The target was a nucleotidyltransferase domain protein from Ruminococcus, or possibly a single domain of it, and the binder was a nanobody of 122 residues.

Target sequence: MVTLEEMLNDETIQDIIKYAKQYDLDKVVLFGSRAKGIARKFSDYDLLIYGDEPSMLDYYLFLTDEYLSPYSFDVVIDGHYSKELKEEVDNTGVVIYEKVR

Starting nanobody: QVQLQESGGGLVQAGGSLRLSCAASGTDEIPLMAGWYRQAPGKERELVAGIYWSGETKYADSVKGRFTISRDNAKNTVYLQMNSLKPEDTAVYYCAVIVEDPDETGTLLKYWGQGTQVTVSS

A model of the two together, with the target as the first chain:
Amino acid sequence: MVTLEEMLNDETIQDIIKYAKQYDLDKVVLFGSRAKGIARKFSDYDLLIYGDEPSMLDYYLFLTDEYLSPYSFDVVIDGHYSKELKEEVDNTGVVIYEKVR
Amino acid sequence: QVQLQESGGGLVQAGGSLRLSCAASGTDEIPLMAGWYRQAPGKERELVAGIYWSGETKYADSVKGRFTISRDNAKNTVYLQMNSLKPEDTAVYYCAVIVEDPDETGTLLKYWGQGTQVTVSS
Repeated sequence: MVTLEEMLNDETIQDIIKYAKQYDLDKVVLFGSRAKGIARKFSDYDLLIYGDEPSMLDYYLFLTDEYLSPYSFDVVIDGHYSKELKEEVDNTGVVIYEKVR
Repeated sequence: QVQLQESGGGLVQAGGSLRLSCAASGTDEIPLMAGWYRQAPGKERELVAGIYWSGETKYADSVKGRFTISRDNAKNTVYLQMNSLKPEDTAVYYCAVIVEDPDETGTLLKYWGQGTQVTVSS
């Protein structure tokens, strides 16, 4: 499992959180190899995001088309996922951002 | 395969109006999002207006009250009515849509139009 210290030292995770706040998302869950602590150097960032429809879709388009990064992002939005993916997220995912309101 | 065809751009005097259209083919479903972005020379591409699956709309502050986004689901077409145009609105306008992949639940697909020039003269 990825640790809080590892997340604080990952510039890409910090940017994911920064833009999640900017786009007013409710929550971001990191899953897949990076959440499990077994990622290779250039493994994708797998994200399940939560929020209002405009927030999630605008964030998705920004992160995947405008944000300059050597990494690829797999973004899944709340309500649009397979049962198998949701089980993976529930079992191994790490909440990296959640709005306090 | 989704394809987007934009139309309606051109040259107009300040204070005038234009109506942009973006017709989508290759899908019968309502996109999760359809919208218009613009990019002026030397600037980043910015959202101008978006319409979402719920029917909710969103506008850039600079165009509120002057521009209106709408859609015709029967024609699978989104429109941008641009009134009270200013020289600052000069840009290439891009249509964008986001759909869910019909063959892979949870996978999002995004499509961009080729862009249409809008030029507003003084």

The site centred on a helical stretch of the target, where P54, L57, Y60 and L61 offered a largely nonpolar surface among the acidic E53, D58 and D65. Nearby lay I77 on a strand and H80 in a loop. The starting nanobody met this surface with all three CDR loops and part of its framework. Residues are numbered sequentially along each chain, without an antibody numbering scheme.

All structures and changes in binding described here were computed, with nothing measured at the bench. Each variant was built on the current lead, initially the starting nanobody, and compared with it.

## Variant 1: E56D

E56D, in CDR2, was predicted to impair binding severely. The glutamate had rested against the target's P54, whereas the variant could not be placed reliably on the target. Aspartate keeps the charge but is one methylene shorter, so it may have offered less nonpolar surface to the proline ring.

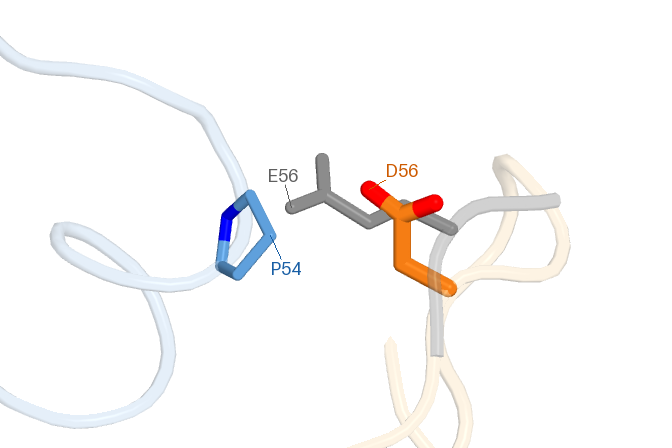
E56D beside the target's P54, with the old side chain in gray, the new one in orange and target residues in blue. Here and below, any dashes link polar atoms that lie close in one sampled model; the text counts only contacts that most of the models share.

## Variant 2: S54R

The CDR2 replacement S54R came out far behind in the prediction. Serine had hydrogen-bonded to the target's E53 through both backbone and side chain. Arginine might seem a natural partner for glutamate, but no dependable complex emerged, perhaps because its bulk did not fit such a close approach.

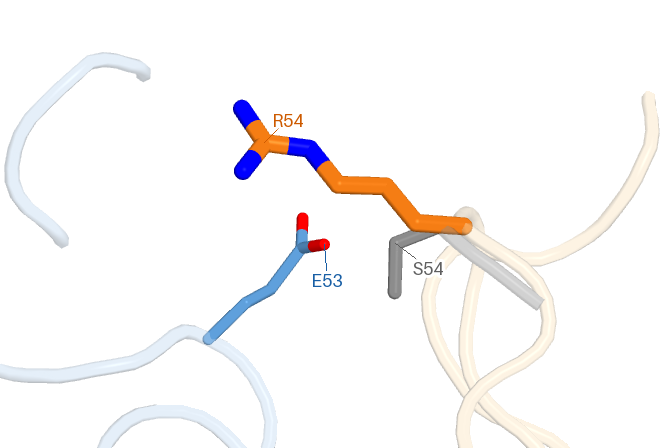
S54R shown with the target's E53.

## Variant 3: L108D

In CDR3, L108D was predicted to impair binding greatly. Leucine had nestled against the target's Y60 and I77, with a backbone hydrogen bond to Y60. The variant's position on the target was uncertain, plausibly because this nonpolar patch needed a well-fitting hydrophobic partner.

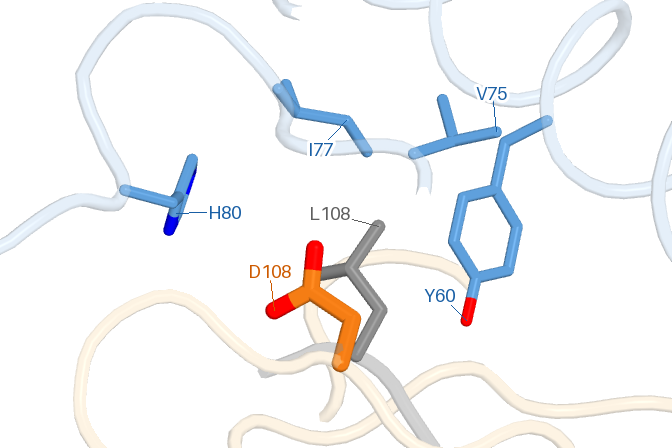
L108D among the target's Y60, V75, I77 and H80.

## Variant 4: I98L, T105Y, L108F

Three CDR3 replacements, I98L, T105Y and L108F, together fell far behind in the prediction. On the target, the original isoleucine had touched L57 and Y60, the threonine Y81, and the leucine Y60 and I77. No trustworthy arrangement was found. Altered branching and two added rings may have spoiled the fit, but no single replacement could be blamed.

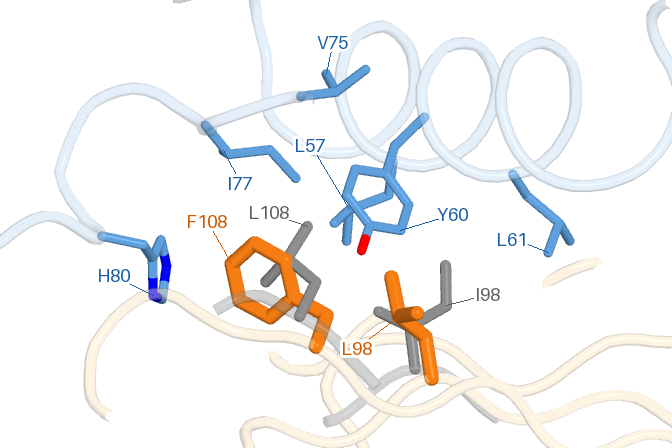
L108F and I98L near the target's L57, Y60, L61 and I77.

## Variant 5: Y52L, E56T, E100D

Combining Y52L and E56T in CDR2 with E100D in CDR3 was predicted to impair binding sharply. The binder's Y52 had covered the target's E53, P54 and L57 and hydrogen-bonded to D58, while its E56 had touched P54 and its E100 had hydrogen-bonded to H80. All three side chains became shorter, possibly losing reach, and the complex could not be modelled with confidence.

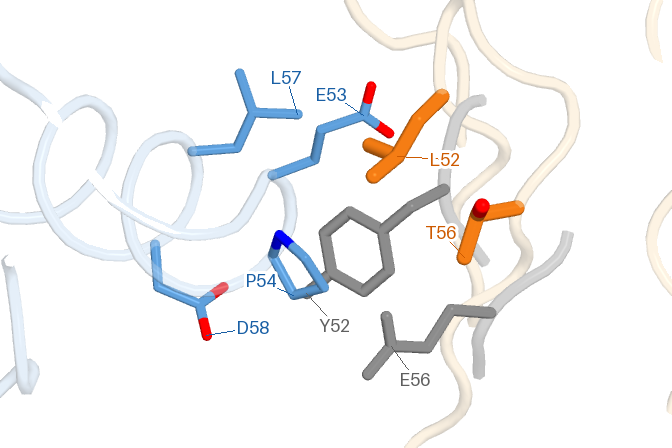
Y52L and E56T with the target's E53, P54, L57 and D58.

## Variant 6: E29A

With E29A in CDR1, the nanobody came out ahead in the prediction and became the current lead. Neither residue made lasting contact with the target, although the binder's I98 now touched the target's L61. The benefit was presumably indirect, perhaps from removing a negative charge from a binder approaching an acidic surface.

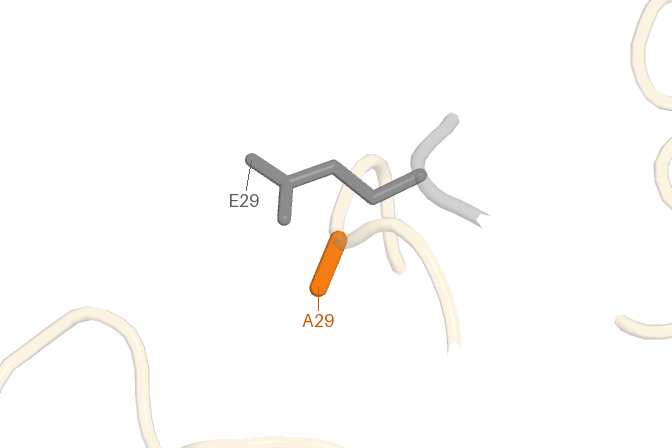
E29A, with no target residue close enough to be drawn.

## Variant 7: E104R, L109T, K110R

The CDR3 replacements E104R, L109T and K110R were jointly predicted to improve binding, and all three were kept. Where the glutamate had lacked a partner, R104 formed a salt bridge with the target's D74. T109, like the leucine, only grazed the target's Y60. R110 retained the lysine's salt bridge with the target's D65 but gave up its contacts with Y60, L61 and T64.

CDR3 also engaged the target's strand: the binder's T107 met D74, and its L108 lay against V75 and formed a hydrogen bond between their backbones. These gains apparently outweighed the losses, which included contacts from the binder's Y37, Y52 and E56.

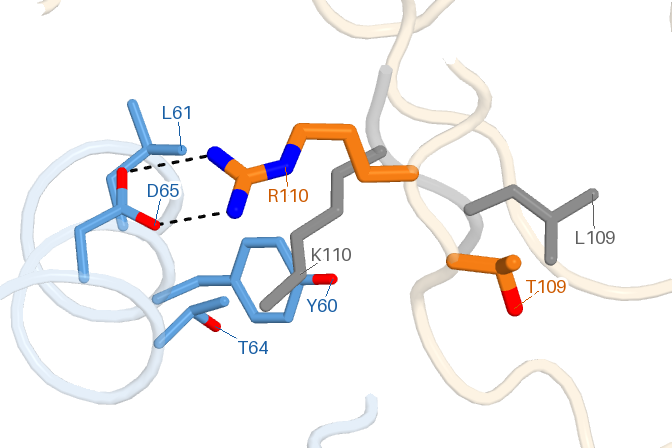
K110R and L109T beside the target's Y60, L61, T64 and D65.

## Variant 8: W53R

W53R, in CDR2, was predicted to improve binding and joined the current lead. Tryptophan had only brushed the target's E53, whereas arginine formed a salt bridge with it, a likely source of the gain. The binder's L32 and I98 also picked up contacts with the target's I77 and L57, respectively. Arginine thus suited binder position 53, although it had fared poorly next door at 54.

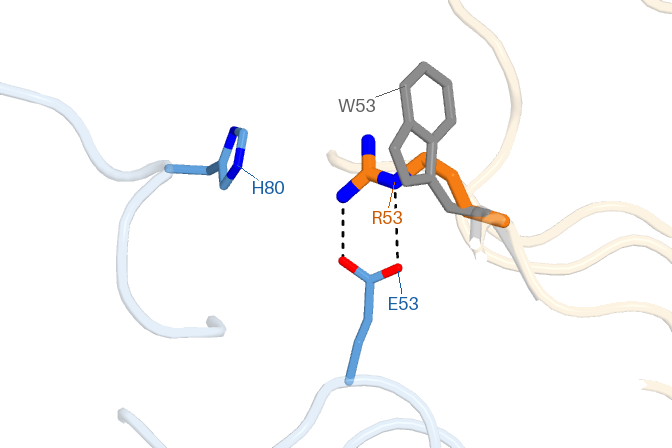
W53R with the target's E53 and H80.

## Variant 9: G106A, R110H

Pairing G106A with R110H in CDR3 left the variant far behind in the prediction. Alanine settled against the target's V76 and L85, firmer contact than glycine had made. Histidine touched the target's Y60, L61 and D65 and hydrogen-bonded to Y60, but, being shorter and mostly neutral, made no salt bridge with D65. The salt bridges from the binder's R53 and R104 vanished too. The new contacts seemed a poor exchange for these charge pairs.

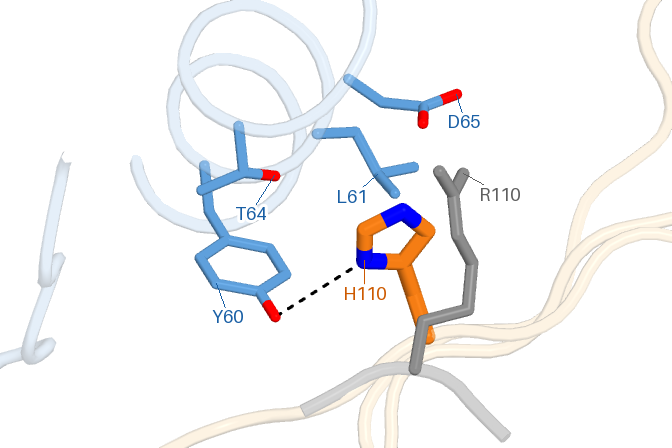
R110H near the target's Y60, L61, T64 and D65.

## Variant 10: L32G, K58E

L32G in CDR1 and K58E in CDR2 were together predicted to impair binding heavily. Leucine had spanned the target's L57 and I77, while glycine scarcely reached L57. The lysine's salt bridge with the target's D58 gave way to two negative charges close together, and the nanobody shifted on the target. Lost packing and repulsion could both have contributed.

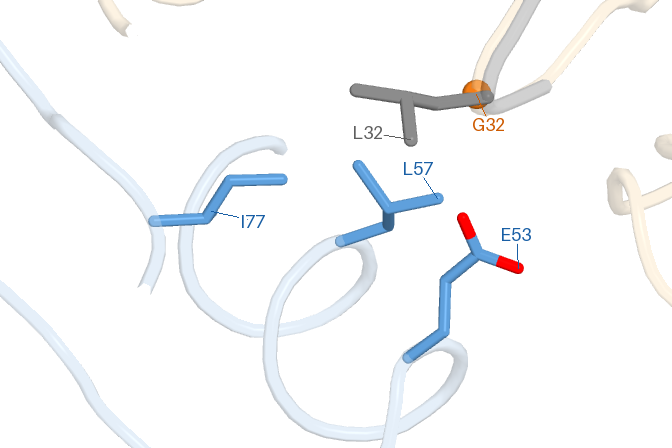
L32G with the target's E53, L57 and I77.

## Variant 11: Y52N

On its own, Y52N in CDR2 came out far behind in the prediction. Tyrosine had lain across the target's P54 and L57 while hydrogen-bonding to D58, and with asparagine no convincing complex was obtained. The smaller amide probably could not supply both the ring's broad surface and the hydroxyl's reach.

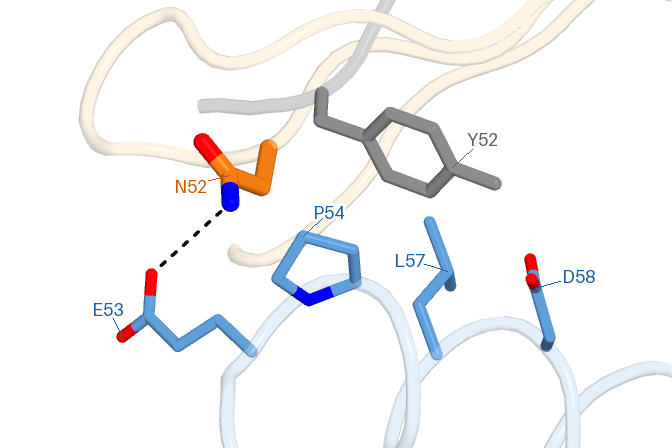
Y52N beside the target's E53, P54, L57 and D58.

## Variant 12: T105G, T107I

T105G and T107I, both in CDR3, moved the design ahead in the prediction and were retained. Threonine 105 had touched the target's L85, whereas glycine made a backbone hydrogen bond to the main chain of the target's S82. I107 leaned on the target's D74, as its predecessor had. Either a more flexible loop or the larger nonpolar side chain may have helped.

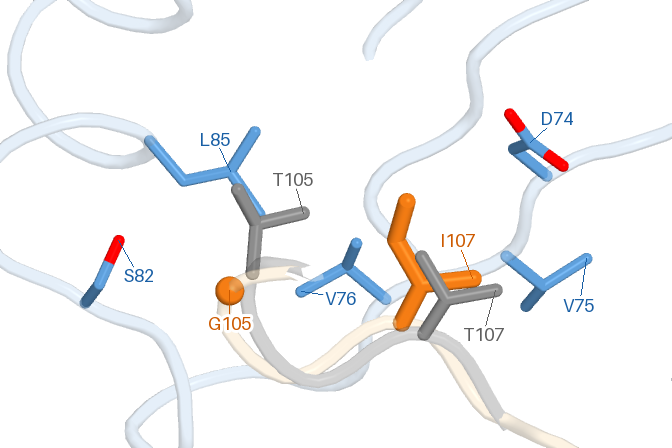
T107I and T105G with the target's D74, V75, V76, S82 and L85.

## Variant 13: D103S

The CDR3 replacement D103S was predicted to leave binding essentially unchanged, so the current lead stood. Neither residue engaged the target consistently. Removing a negative charge was evidently not useful everywhere.

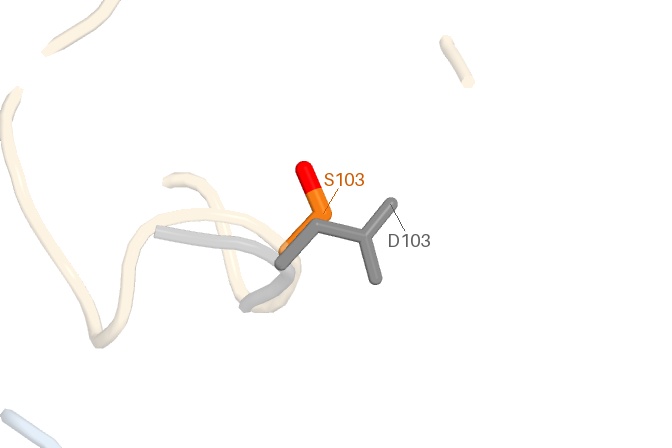
D103S, with no target residue near enough to be shown.

## Variant 14: G105N, L108F

Together, G105N and L108F in CDR3 were predicted to impair binding substantially. Asparagine lost the glycine's hydrogen bond to the target's S82 and only skimmed that loop. Phenylalanine still touched the target's Y60 and I77 and reached L57, but lost both the packing and the backbone bond with V75. The ring may have pulled CDR3 off the strand, although its effect was not tested alone.

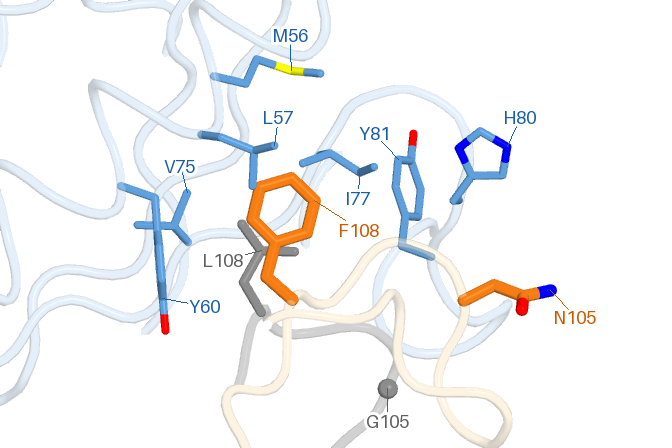
L108F and G105N near the target's L57, Y60, V75, I77, H80 and Y81.

## Variant 15: L32T, G105L

L32T in CDR1 with G105L in CDR3 came out about level in the prediction and was not adopted. Threonine kept the contact with the target's L57 but lost those with E53 and I77. L105 lacked the hydrogen bond to the target's S82, and the binder's E100 now sat near the target's like-charged E53. The contacts did not explain why this cost so little.

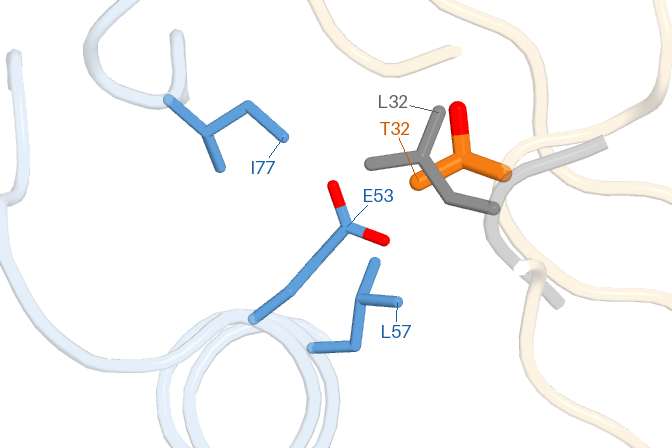
L32T with the target's E53, L57 and I77.

## Variant 16: R110Y

A large impairment of binding was predicted for R110Y in CDR3. Tyrosine spread over the target's Y60, L61, T64 and D65, hydrogen-bonding to the last two. However, the salt bridge with D65 was gone, as was the one between the binder's R53 and the target's E53. As with histidine, broader contact apparently could not substitute for a positive charge.

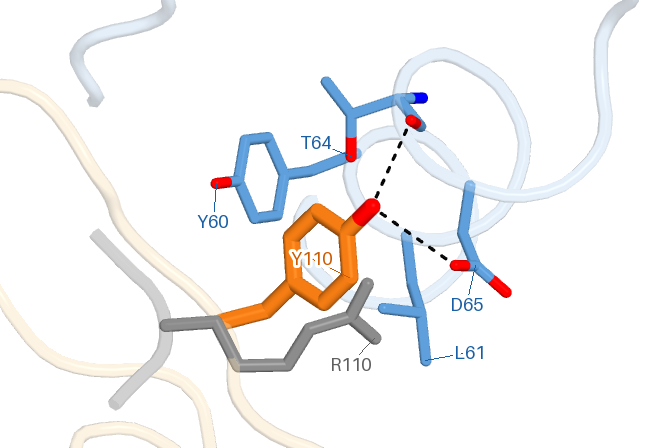
R110Y against the target's Y60, L61, T64 and D65.

## Variant 17: G105F

G105F, in CDR3, made little difference to predicted binding, and glycine stayed. Phenylalanine traded the backbone bond with the target's S82 for contact with its E84. This suggested that the bond was dispensable and that the position had room for bulk.

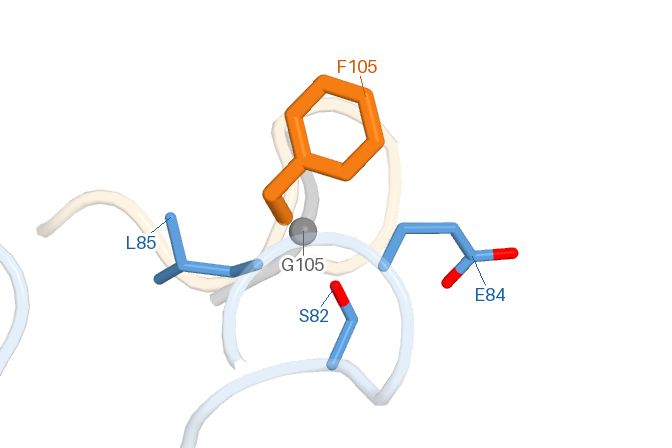
G105F near the target's S82, E84 and L85.

## Variant 18: E100A

The CDR3 replacement E100A came out ahead in the prediction, giving a new current lead. Glutamate had touched the target's I77 and H80 and hydrogen-bonded to H80, which alanine hardly reached. Instead, the binder's R53 hydrogen-bonded to H80, its L32 moved from the target's E53 to H80, and its M33 met L57. Trimming the glutamate may have made room for these neighbours while removing a negative charge near the target's E53.

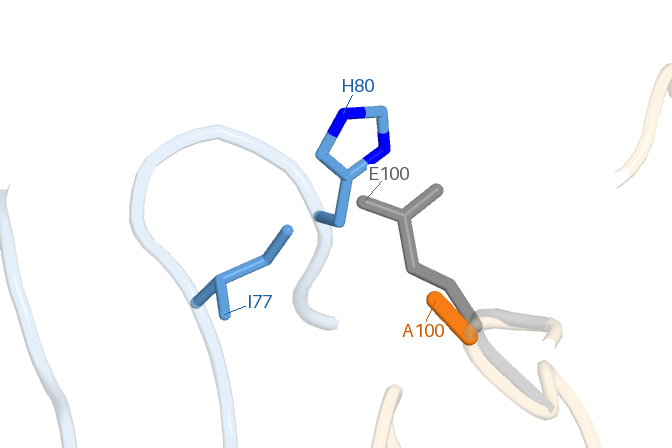
E100A beside the target's I77 and H80.

## Variant 19: G105E

With G105E in CDR3, predicted binding held roughly steady, and the current lead was kept. Glutamate preserved the backbone bond with the target's S82 and added contact with L85, so that bond did not require glycine.

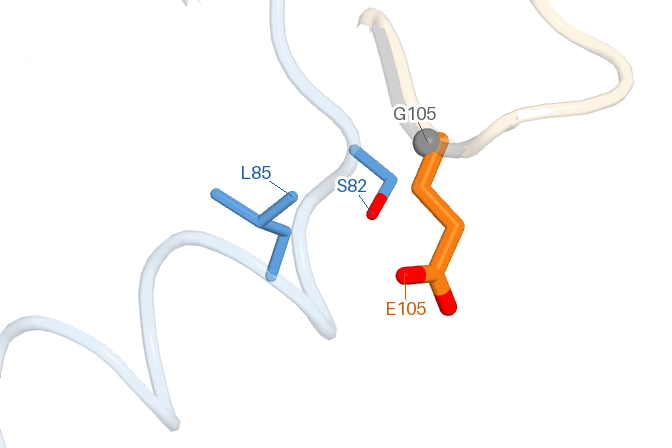
G105E with the target's S82 and L85.

## The resulting design

Variant 18 was the best overall, carrying E29A, W53R, E100A, E104R, T105G, T107I, L109T and K110R. It came out far ahead of the starting nanobody in the prediction, with a confidently modelled interface.

Final sequence: QVQLQESGGGLVQAGGSLRLSCAASGTDAIPLMAGWYRQAPGKERELVAGIYRSGETKYADSVKGRFTISRDNAKNTVYLQMNSLKPEDTAVYYCAVIVADPDRGGILTRYWGQGTQVTVSS

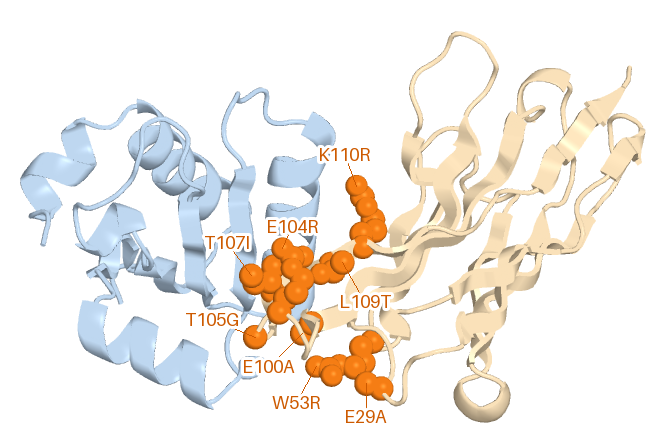
The whole final complex, with the target in pale blue, the binder in pale orange and side chains that differ from the start as orange spheres.

## What the target wanted

The predictions favored a nonpolar centre ringed by positive charges. The binder's L32, M33 and I98 covered the target's L57, Y60 and L61. Tyrosine at binder position 52 combined packing with a hydrogen bond to the target's D58, and leucine at 108 fitted the target's Y60, V75 and I77 while bonding to the strand's backbone. Around them, the binder's R53, K58, R104 and R110 paired with the target's E53, D58, D74 and D65, respectively.

Elsewhere on the binder, alanine was favored over glutamate at 29 and 100, while 103 accepted serine and 105 tolerated very different side chains. The predictions argued against shrinking Y52, shortening E56, putting arginine at 54 or aspartate at 108, and replacing the positive charge at 110 with a ring. Phenylalanine at 108 and an acid at 58 also looked worth avoiding, although both were tried only alongside other replacements.